Interviewer: The target is a colicin E3/pyocin S6 family cytotoxin from Bacillota: MRIFNVQKQESVVWKSFDSVRGTDRKSAGFGRDKRYYEWDHTHNDIEVYDNKGRHLGSMNPETGEMYKSKVEGRKIDI

The starting antibody Fv, numbered sequentially along each chain, is: VH: QVQLVQSGAEVKKPGASVKVSCETSGYTFTDGSISWVRQAPGHGLEWMGWILFQAGFANYAQKLQGRVTMTTDTSTSTAYMELRSLRSDDTAVYYCARLVYFEKLRAYWGQGTLVTVSS VL: DIQMTQSPSSVSASVGDRVTITCRASQGIRNGLAWFQHKPGKAPKLLIYAASSLESGVPSRFSGSGSGTDFTLTISSLQPEDFATYYCQQSLTLPRTFGQGTRLEIK

Folding the sequences together gives this model.
């Protein structure tokens, strides 16, 4: 179910992040502060992960504000 | 818990610059964005812009384009707003703010920083 | 930029009254609207987000409605602590913009 109506290619927030080659994922920062981002087509928002791929929550694609808490145990492969 | 603590009041002359700091603390202090809002005496709230902490990417209100710079220092969890070429109508209380979700949606505001621009 | 126009500019009311404040956007913003309460010497306080969602800790006498371009904040039974200036803000896109404010004063 969509929460935000901005399209991925229209999100200035999404476009501000660095592309991760060979994936739909984006990143920003370095080292322990590195973050990974994935577009969530179900809610039309941005999923945020820490440098070890642990879920940190969801981000509003219009404002860059964190608006939804983490899902415990959710991870991505780095 | 999320806290935003701003730097103290400033008195400036026209043509000068001011840089207001906003030190953040809490659960997701380096994720997401910080917004800046000001209120001149006798006027409403005016959105000035925001900055994404990690990306360092900022977006400014069109009226302030060219005079405002927003930056972050992730090592100190601090956001900055600098307003240049000050005019008397820049006299205002300046706020930093962020919206975060920890079990419940929360909006957090700094205490405000009075900037007075006078001859 | 999306212009937000509030009405009325001020309202004088008594404790116990029902007060309605409206906000109109210059173009459609779906449900991307927030309401803030601002008292002198204090930071603004979020009341309503997403047009109708009540912020945690805000009394249930506050309610929001509307979508698209026309929005309403209602205080069902005014209390002494509700005298303040109220602002709507469009939260759909950047730049974010505030309405000019509605001052709610005690009669």
């Amino acid at each position: 179910m969509r929460i935000f109506n901005v399209q991925k290619q229209e999100s200035v927030v999404w476009k501000s992040f660095d592309s991760v080659r060979g994936t739909d994922r984006k990143s920003a920062g370095f080292g322990r502060d590195k973050r990974y981002y994935e577009w969530d087509h179900t809610h039309n928002d941005i999923e945020v992960y820490d440098n070890k791929g642990r879920h940190l929550g969801s981000m509003n694609p219009e404002t860059g504000e964190m608006y939804k808490s983490k899902v415990e145990g959710r991870k991505i492969d780095i | 818990q999320v806290q935003l603590v701003q730097s103290g009041a400033e008195v400036k002359k026209p043509g000068a610059s001011v840089k207001v700091s906003c030190e953040t603390s809490g659960y997701t202090f380096t994720d997401g964005s910080i917004s800046w809002v000001r209120q001149a005496p006798g006027h409403g709230l005016e959105w000035m812009g925001w900055i994404l902490f990690q990306a360092g990417f900022a977006n400014y209100a069109q009226k302030l384009q060219g005079r405002v710079t927003m930056t972050t220092d992730t090592s100190t969890s601090t956001a900055y707003m600098e307003l240049r070429s000050l005019r008397s109508d820049d006299t205002a209380v300046y706020y930093c703010a962020r919206l975060v979700y920890f079990e419940k949606l929360r909006a957090y505001w700094g205490q405000g920083t009075l900037v007075t621009v006078s001859s | 930029d999306i212009q937000m126009t509030q009405s009325p500019s001020s309202v004088s009311a008594s404790v116990g009254d029902r007060v309605t404040i409206t906000c109109r956007a210059s173009q459609g913003i779906r449900n991307g609207l927030a309401w803030f309460q601002h008292k002198p010497g204090k930071a603004p306080k979020l009341l309503i987000y997403a047009a109708s969602s009540l912020e945690s800790g805000v009394p249930s006498r506050f309610s929001g409605s509307g979508s698209g371009t026309d929005f309403t904040l209602t205080i069902s039974s005014l209390q002494p602590e509700d005298f303040a200036t109220y602002y709507c803000q469009q939260s759909l896109t950047l730049p974010r913009t505030f309405g000019q404010g509605t001052r709610l004063e005690i009669k």

Designer: All structures and effects here come from computation, not experiment.

Interviewer: What does heavy-chain T30I + F57L + light-chain L94R do?

Designer: Predicted affinity is about the same, so the start remains the running best. Heavy-chain Ile30 trades a hydrogen bond to target Arg35 for packing against Asp33 and Arg35. Heavy-chain Leu57 keeps target Val12 and Ser16 and adds Val13, which heavy-chain Leu52 loses. Light-chain Arg94 only grazes the target, and neighbouring Thr93 loses its hydrogen bond to target Glu62. Gains and losses may cancel.

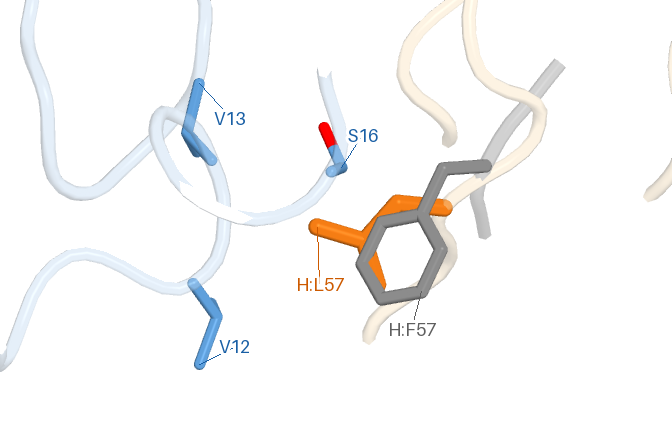
Heavy-chain F57L beside target Val12, Val13 and Ser16, with the old side chain gray, the new one orange and target residues blue. These views use one predicted model apiece and draw its polar contacts as dashes; a bond that most other predictions lack is treated as absent in the text.

Interviewer: And heavy-chain S35M?

Designer: It leaves predicted affinity essentially unchanged and is dropped. Serine brushes target Glu65, while methionine finds no lasting contact. Heavy-chain Leu99 leaves target Glu65 as light-chain Leu94 settles against target Glu62.

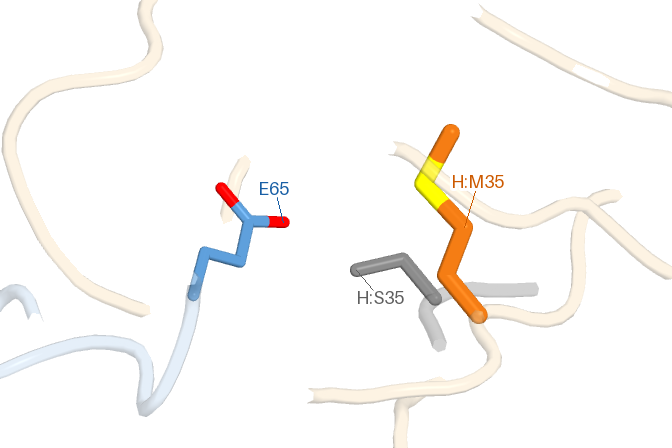
Heavy-chain S35M near target Glu65.

Interviewer: How does heavy-chain S33L + E103L fare?

Designer: Predicted affinity is lower, and the mutant cannot be placed reliably. Heavy-chain Ser33 normally hydrogen-bonds to the backbone of target Thr63, whereas heavy-chain Glu103 has no stable contact. Leucine's side chain cannot make that bond, so I suspect position 33, though neither mutation is isolated.

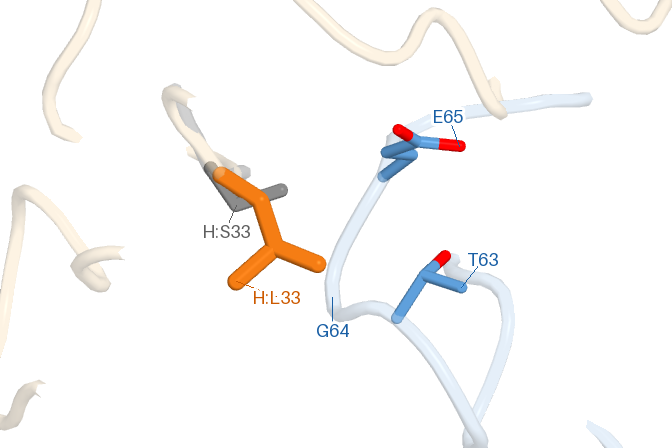
Heavy-chain S33L laid onto the earlier pose, with target Thr63, Gly64 and Glu65.

Interviewer: What about heavy-chain T30I + A55T + light-chain R96L?

Designer: Predicted affinity holds level, so the running best stays. Heavy-chain Ile30 again swaps a hydrogen bond for packing, and Thr55 reaches target Ser16 as well as Phe17. Light-chain Leu96 gives up arginine's salt bridge to target Glu65, while heavy-chain Tyr101 slips off target Lys68 and Ser69.

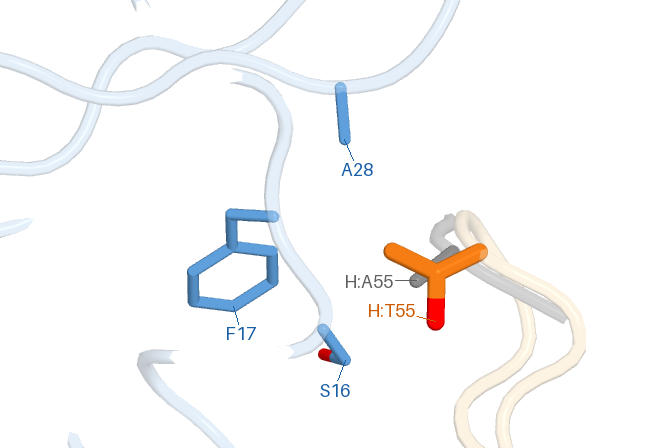
Heavy-chain A55T with target Ser16, Phe17 and Ala28.

Interviewer: And heavy-chain D31W + light-chain L94R?

Designer: This mutant has lower predicted affinity and no trustworthy pose. Replacing heavy-chain Asp31 removes a salt bridge with target Arg35, while light-chain Leu94 has little contact to lose. Tryptophan may fit poorly here, but that is an inference.

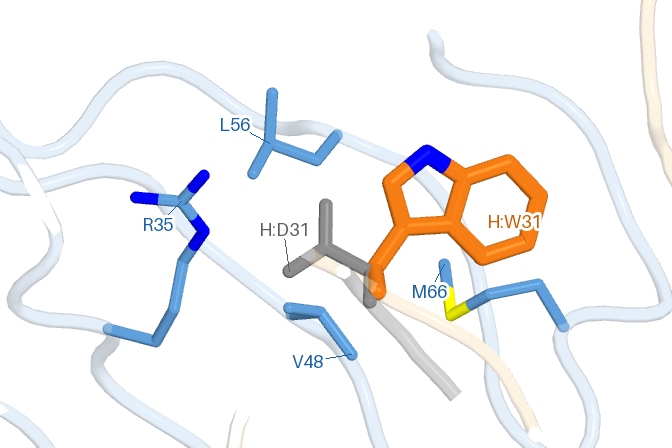
Heavy-chain D31W laid onto the earlier pose, with target Arg35, Val48, Leu56 and Met66.

Interviewer: What happens with heavy-chain L52E?

Designer: Predicted affinity is lower, and the binding geometry becomes uncertain. Leucine rests against target Val13, Phe17 and Gly64. Glutamate would probably have to shed water on that largely nonpolar patch, with no opposite charge to compensate.

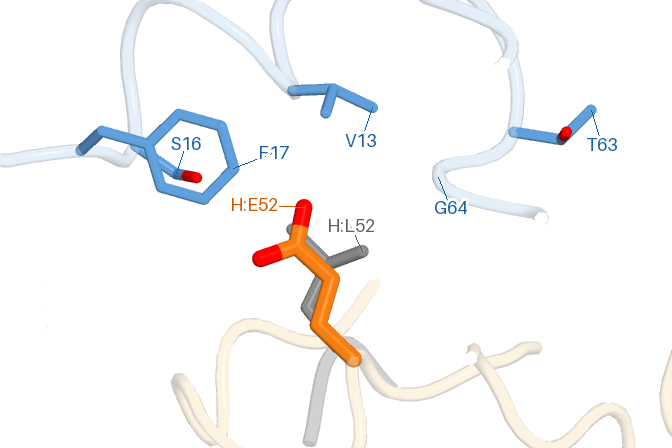
Heavy-chain L52E laid onto the earlier pose, near target Val13, Phe17 and Gly64.

Interviewer: And heavy-chain F57D?

Designer: Again predicted affinity is lower, with no dependable pose. Phenylalanine covers target Val12 and Ser16, and short, charged aspartate is probably a poor substitute. Since leucine is tolerated in the first mutant, nonpolar surface seems to matter more than the ring.

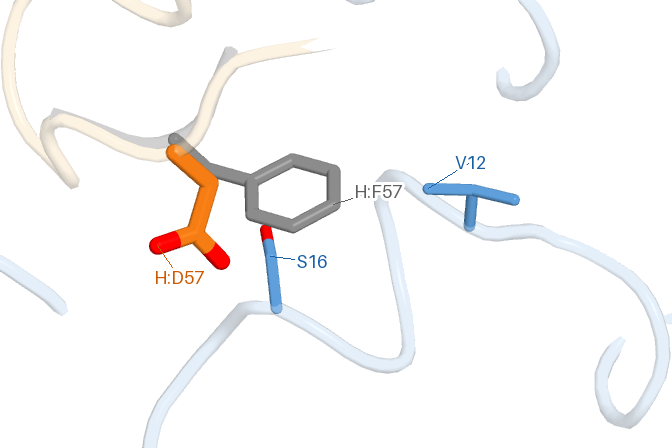
Heavy-chain F57D beside target Val12 and Ser16.

Interviewer: What comes of heavy-chain F102G + light-chain G32F?

Designer: Predicted affinity is higher, making this the running best. Light-chain Gly32 has no steady contact, but phenylalanine lies against target Ile3, Phe4 and Tyr67, and light-chain Leu92 also meets that Phe4. Heavy-chain position 102 hardly engages the target either way, while neighbouring Tyr101 loses target Lys68 and Ser69. The new aromatic cluster is the likelier cause, although the mutations come together.

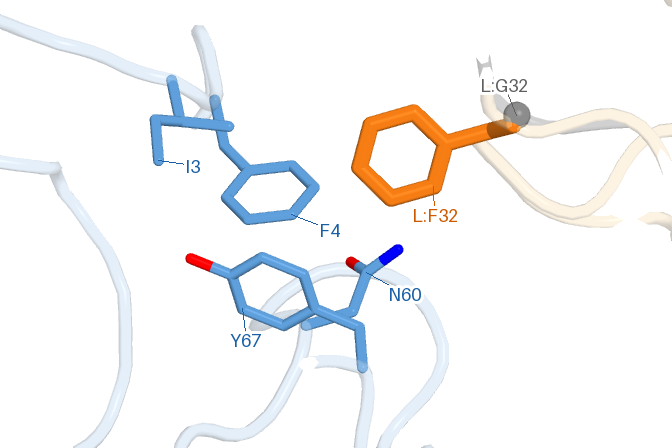
Light-chain G32F near target Ile3, Phe4 and Tyr67, with the old binder laid onto the new pose.

Interviewer: From there, what does heavy-chain D31Q + light-chain S91R do?

Designer: Predicted affinity scarcely moves, and neither mutation is kept. Heavy-chain Gln31 loses the salt bridge to target Arg35 but hydrogen-bonds to the backbone of target Asp33. Light-chain Arg91 exchanges a backbone hydrogen bond to target Asn60 for a salt bridge with Glu65. One charge pair may simply offset the other.

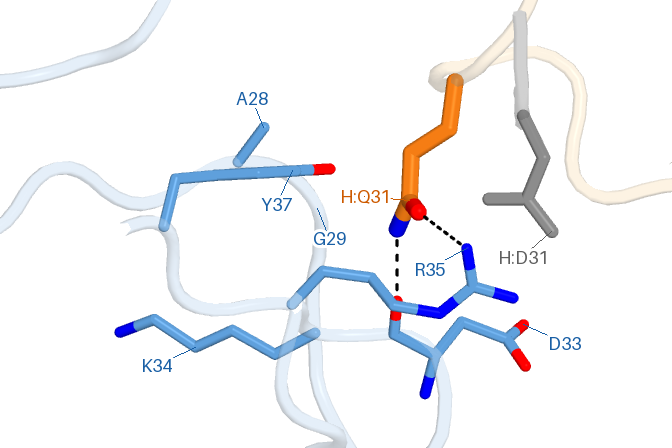
Heavy-chain D31Q near target Asp33 and Arg35, with the old binder laid onto the new pose.

Interviewer: How about heavy-chain T30I + A55T + F57L?

Designer: Together they give higher predicted affinity and join the running best. Heavy-chain Thr55 retains alanine's packing and adds a hydrogen bond to target Ser16. Heavy-chain Leu57 adds Val13 on the same target helix, and heavy-chain Ile30 leans on target Arg35 instead of hydrogen-bonding to it. Each has appeared in a neutral mutant, so the combination or the background seems to matter.

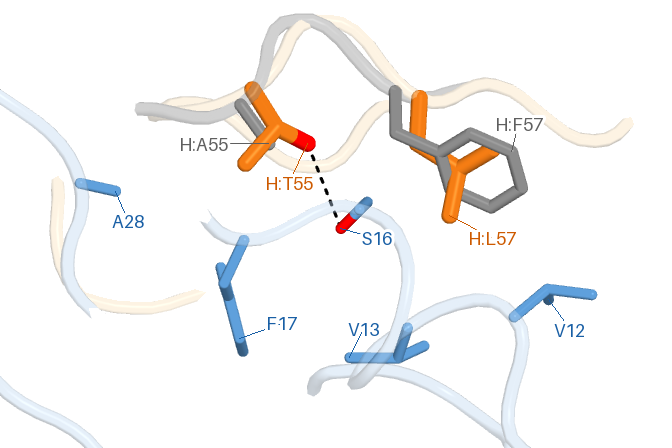
Heavy-chain A55T + F57L with target Val12, Val13, Ser16 and Phe17.

Interviewer: And heavy-chain D31Y + light-chain L94R + P95T?

Designer: Predicted affinity is higher, and all three carry forward. Heavy-chain Tyr31 sacrifices the salt bridge but spreads across target Arg35, Val48, Leu56 and Met66. Light-chain position 94 moves from target Thr63 to Val12 and a salt bridge with Glu62, while position 95 stays off the target. Heavy-chain Ser33 and Gln54 gain hydrogen bonds. Tyrosine may suit this partly nonpolar patch better than bulkier tryptophan, though the two mutants differ elsewhere too.

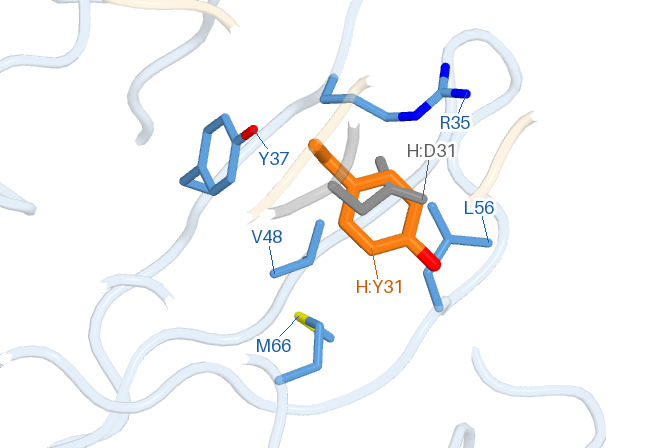
Heavy-chain D31Y with target Arg35, Val48, Leu56 and Met66.

Interviewer: What does heavy-chain I30V + R98Y + Y101L give?

Designer: Lower predicted affinity. The shorter heavy-chain Val30 loses target Asp33 and Arg35, and heavy-chain Tyr98 loses a faint contact with target Met66. Heavy-chain Gln54 also stops hydrogen-bonding to target Tyr37. Heavy-chain Leu101 sits closer than tyrosine along target Met66 to Ser69, but apparently cannot compensate.

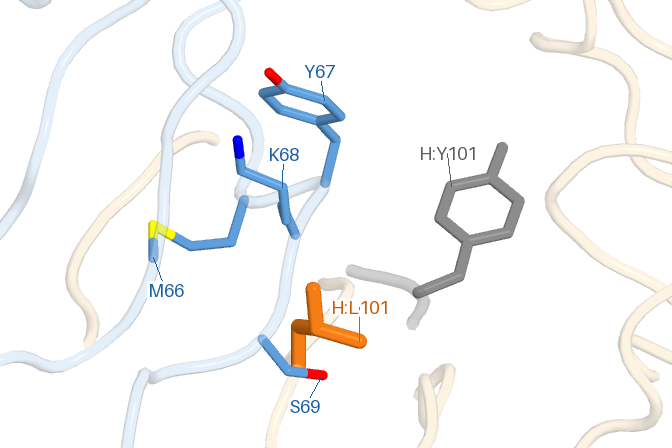
Heavy-chain Y101L along target Met66 to Ser69, with the old binder laid onto the new pose.

Interviewer: And heavy-chain I34L + light-chain R96L?

Designer: Predicted affinity comes out higher, so this becomes the running best. The contacts don't explain why. Heavy-chain position 34 has no steady target contact before or after, and light-chain Leu96 abandons the salt bridge with target Glu65, merely skimming it and Thr63.

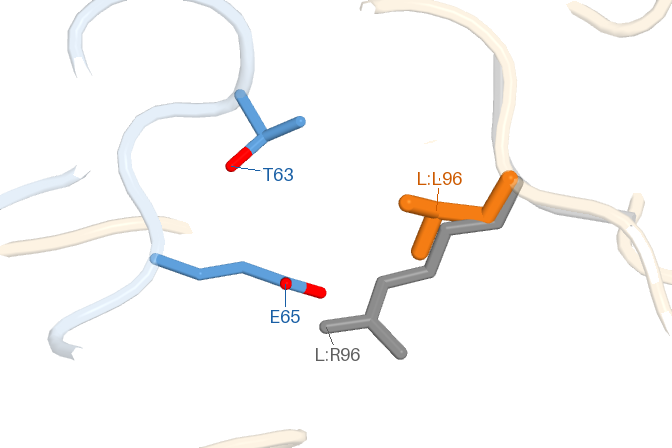
Light-chain R96L beside target Thr63 and Glu65.

Interviewer: What about heavy-chain V100P + L105Q?

Designer: Predicted affinity is much lower. In the running best, heavy-chain Val100 touches target Met66, and heavy-chain Leu105 lies along target Met66 to Ser69. Neither replacement holds those contacts. Proline may reshape the binder's loop, and polar glutamine may prefer water. Light-chain Arg30 also loses hydrogen bonds to the target backbone at Arg2 and Ile3.

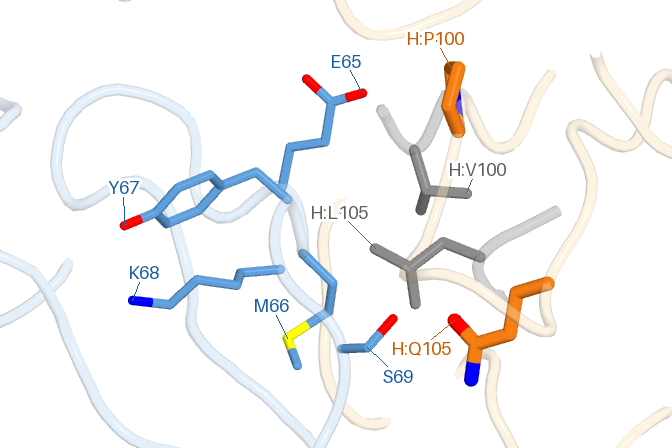
Heavy-chain V100P + L105Q along target Glu65 to Ser69.

Interviewer: How does heavy-chain Y31M + S35E + L105A do?

Designer: It has far lower predicted affinity, with several possible causes. Heavy-chain Met31 misses target Val48, which tyrosine reaches. Heavy-chain Glu35 puts a negative charge beside target Glu65, inviting repulsion. Heavy-chain Ala105 loses leucine's whole contact along target Met66 to Ser69.

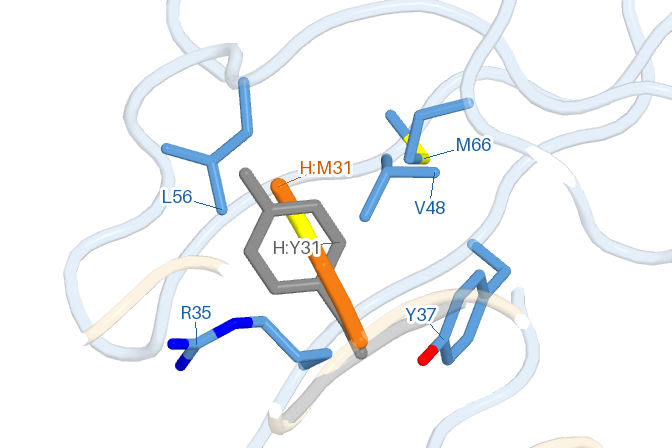
Heavy-chain Y31M with target Arg35, Val48, Leu56 and Met66.

Interviewer: And heavy-chain I30E + S35Y?

Designer: Predicted affinity is much lower here too. Heavy-chain Glu30 only grazes target Asp33 and Arg35, where isoleucine packs. Heavy-chain Tyr35 gains a hydrogen bond to target Glu65, but heavy-chain Tyr31, Ser33 and Val100 lose packing against target Val48, Gly64 and Met66, respectively. The large ring may displace its neighbours.

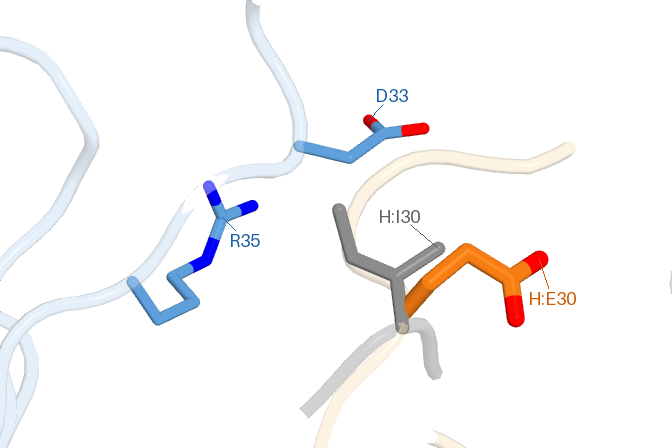
Heavy-chain I30E beside target Asp33 and Arg35.

Interviewer: What does light-chain S91R do alone?

Designer: Predicted affinity is higher, and the mutation is kept. Arginine preserves the backbone hydrogen bond to target Asn60 and adds a salt bridge with Glu65. Heavy-chain Tyr101 gains packing along target Met66 to Lys68, although some other contacts fade. The earlier, neutral S91R mutant also carries heavy-chain D31Q and still has light-chain Arg96, so perhaps target Glu65 benefits from only one arginine.

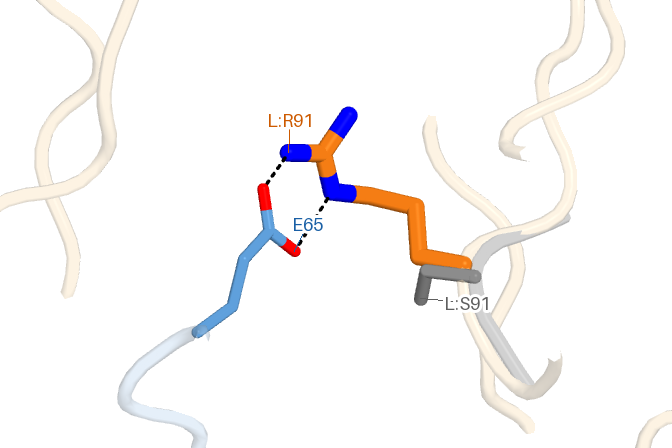
Light-chain S91R beside target Glu65.

Interviewer: Which design is best overall?

Designer: That one, with far higher predicted affinity than the start. It carries heavy-chain T30I + D31Y + I34L + A55T + F57L + F102G and light-chain G32F + S91R + L94R + P95T + R96L.

Its sequence is: VH: QVQLVQSGAEVKKPGASVKVSCETSGYTFIYGSLSWVRQAPGHGLEWMGWILFQTGLANYAQKLQGRVTMTTDTSTSTAYMELRSLRSDDTAVYYCARLVYGEKLRAYWGQGTLVTVSS VL: DIQMTQSPSSVSASVGDRVTITCRASQGIRNFLAWFQHKPGKAPKLLIYAASSLESGVPSRFSGSGSGTDFTLTISSLQPEDFATYYCQQRLTRTLTFGQGTRLEIK

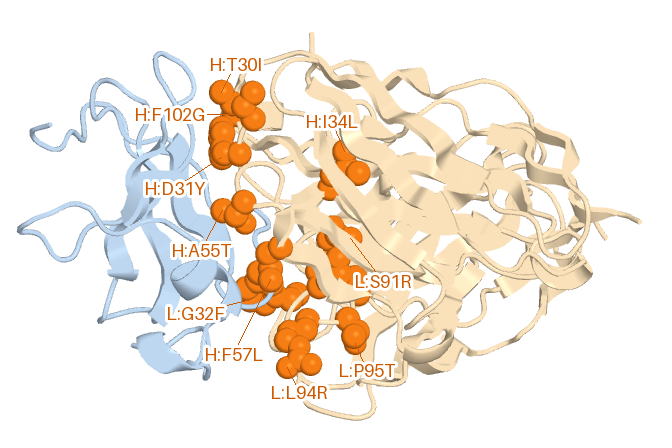
The whole final complex, with the target pale blue, the binder pale orange and side chains that differ from the start as orange spheres.

Interviewer: So what does this target want from a binder?

Designer: The predictions favor aromatic rings on two patches: heavy-chain Tyr31 against target Arg35, Val48, Leu56 and Met66, and light-chain Phe32 against target Ile3, Phe4 and Tyr67. They favor nonpolar side chains at heavy-chain 52 and 57, around target Val12 to Phe17, and isoleucine at heavy-chain 30. Small hydroxyl side chains at heavy-chain 33 and 55 supply hydrogen bonds to target Thr63 and Ser16, while light-chain Arg91 pairs with target Glu65. Only that arginine's gain is isolated; the others come in combinations.

The predictions disfavor acidic residues at heavy-chain 52 and 57. With less certainty, they also argue against glutamate or tyrosine at heavy-chain 35, and against disturbing heavy-chain Val100, Tyr101 and Leu105, in the loop facing target Met66 to Ser69.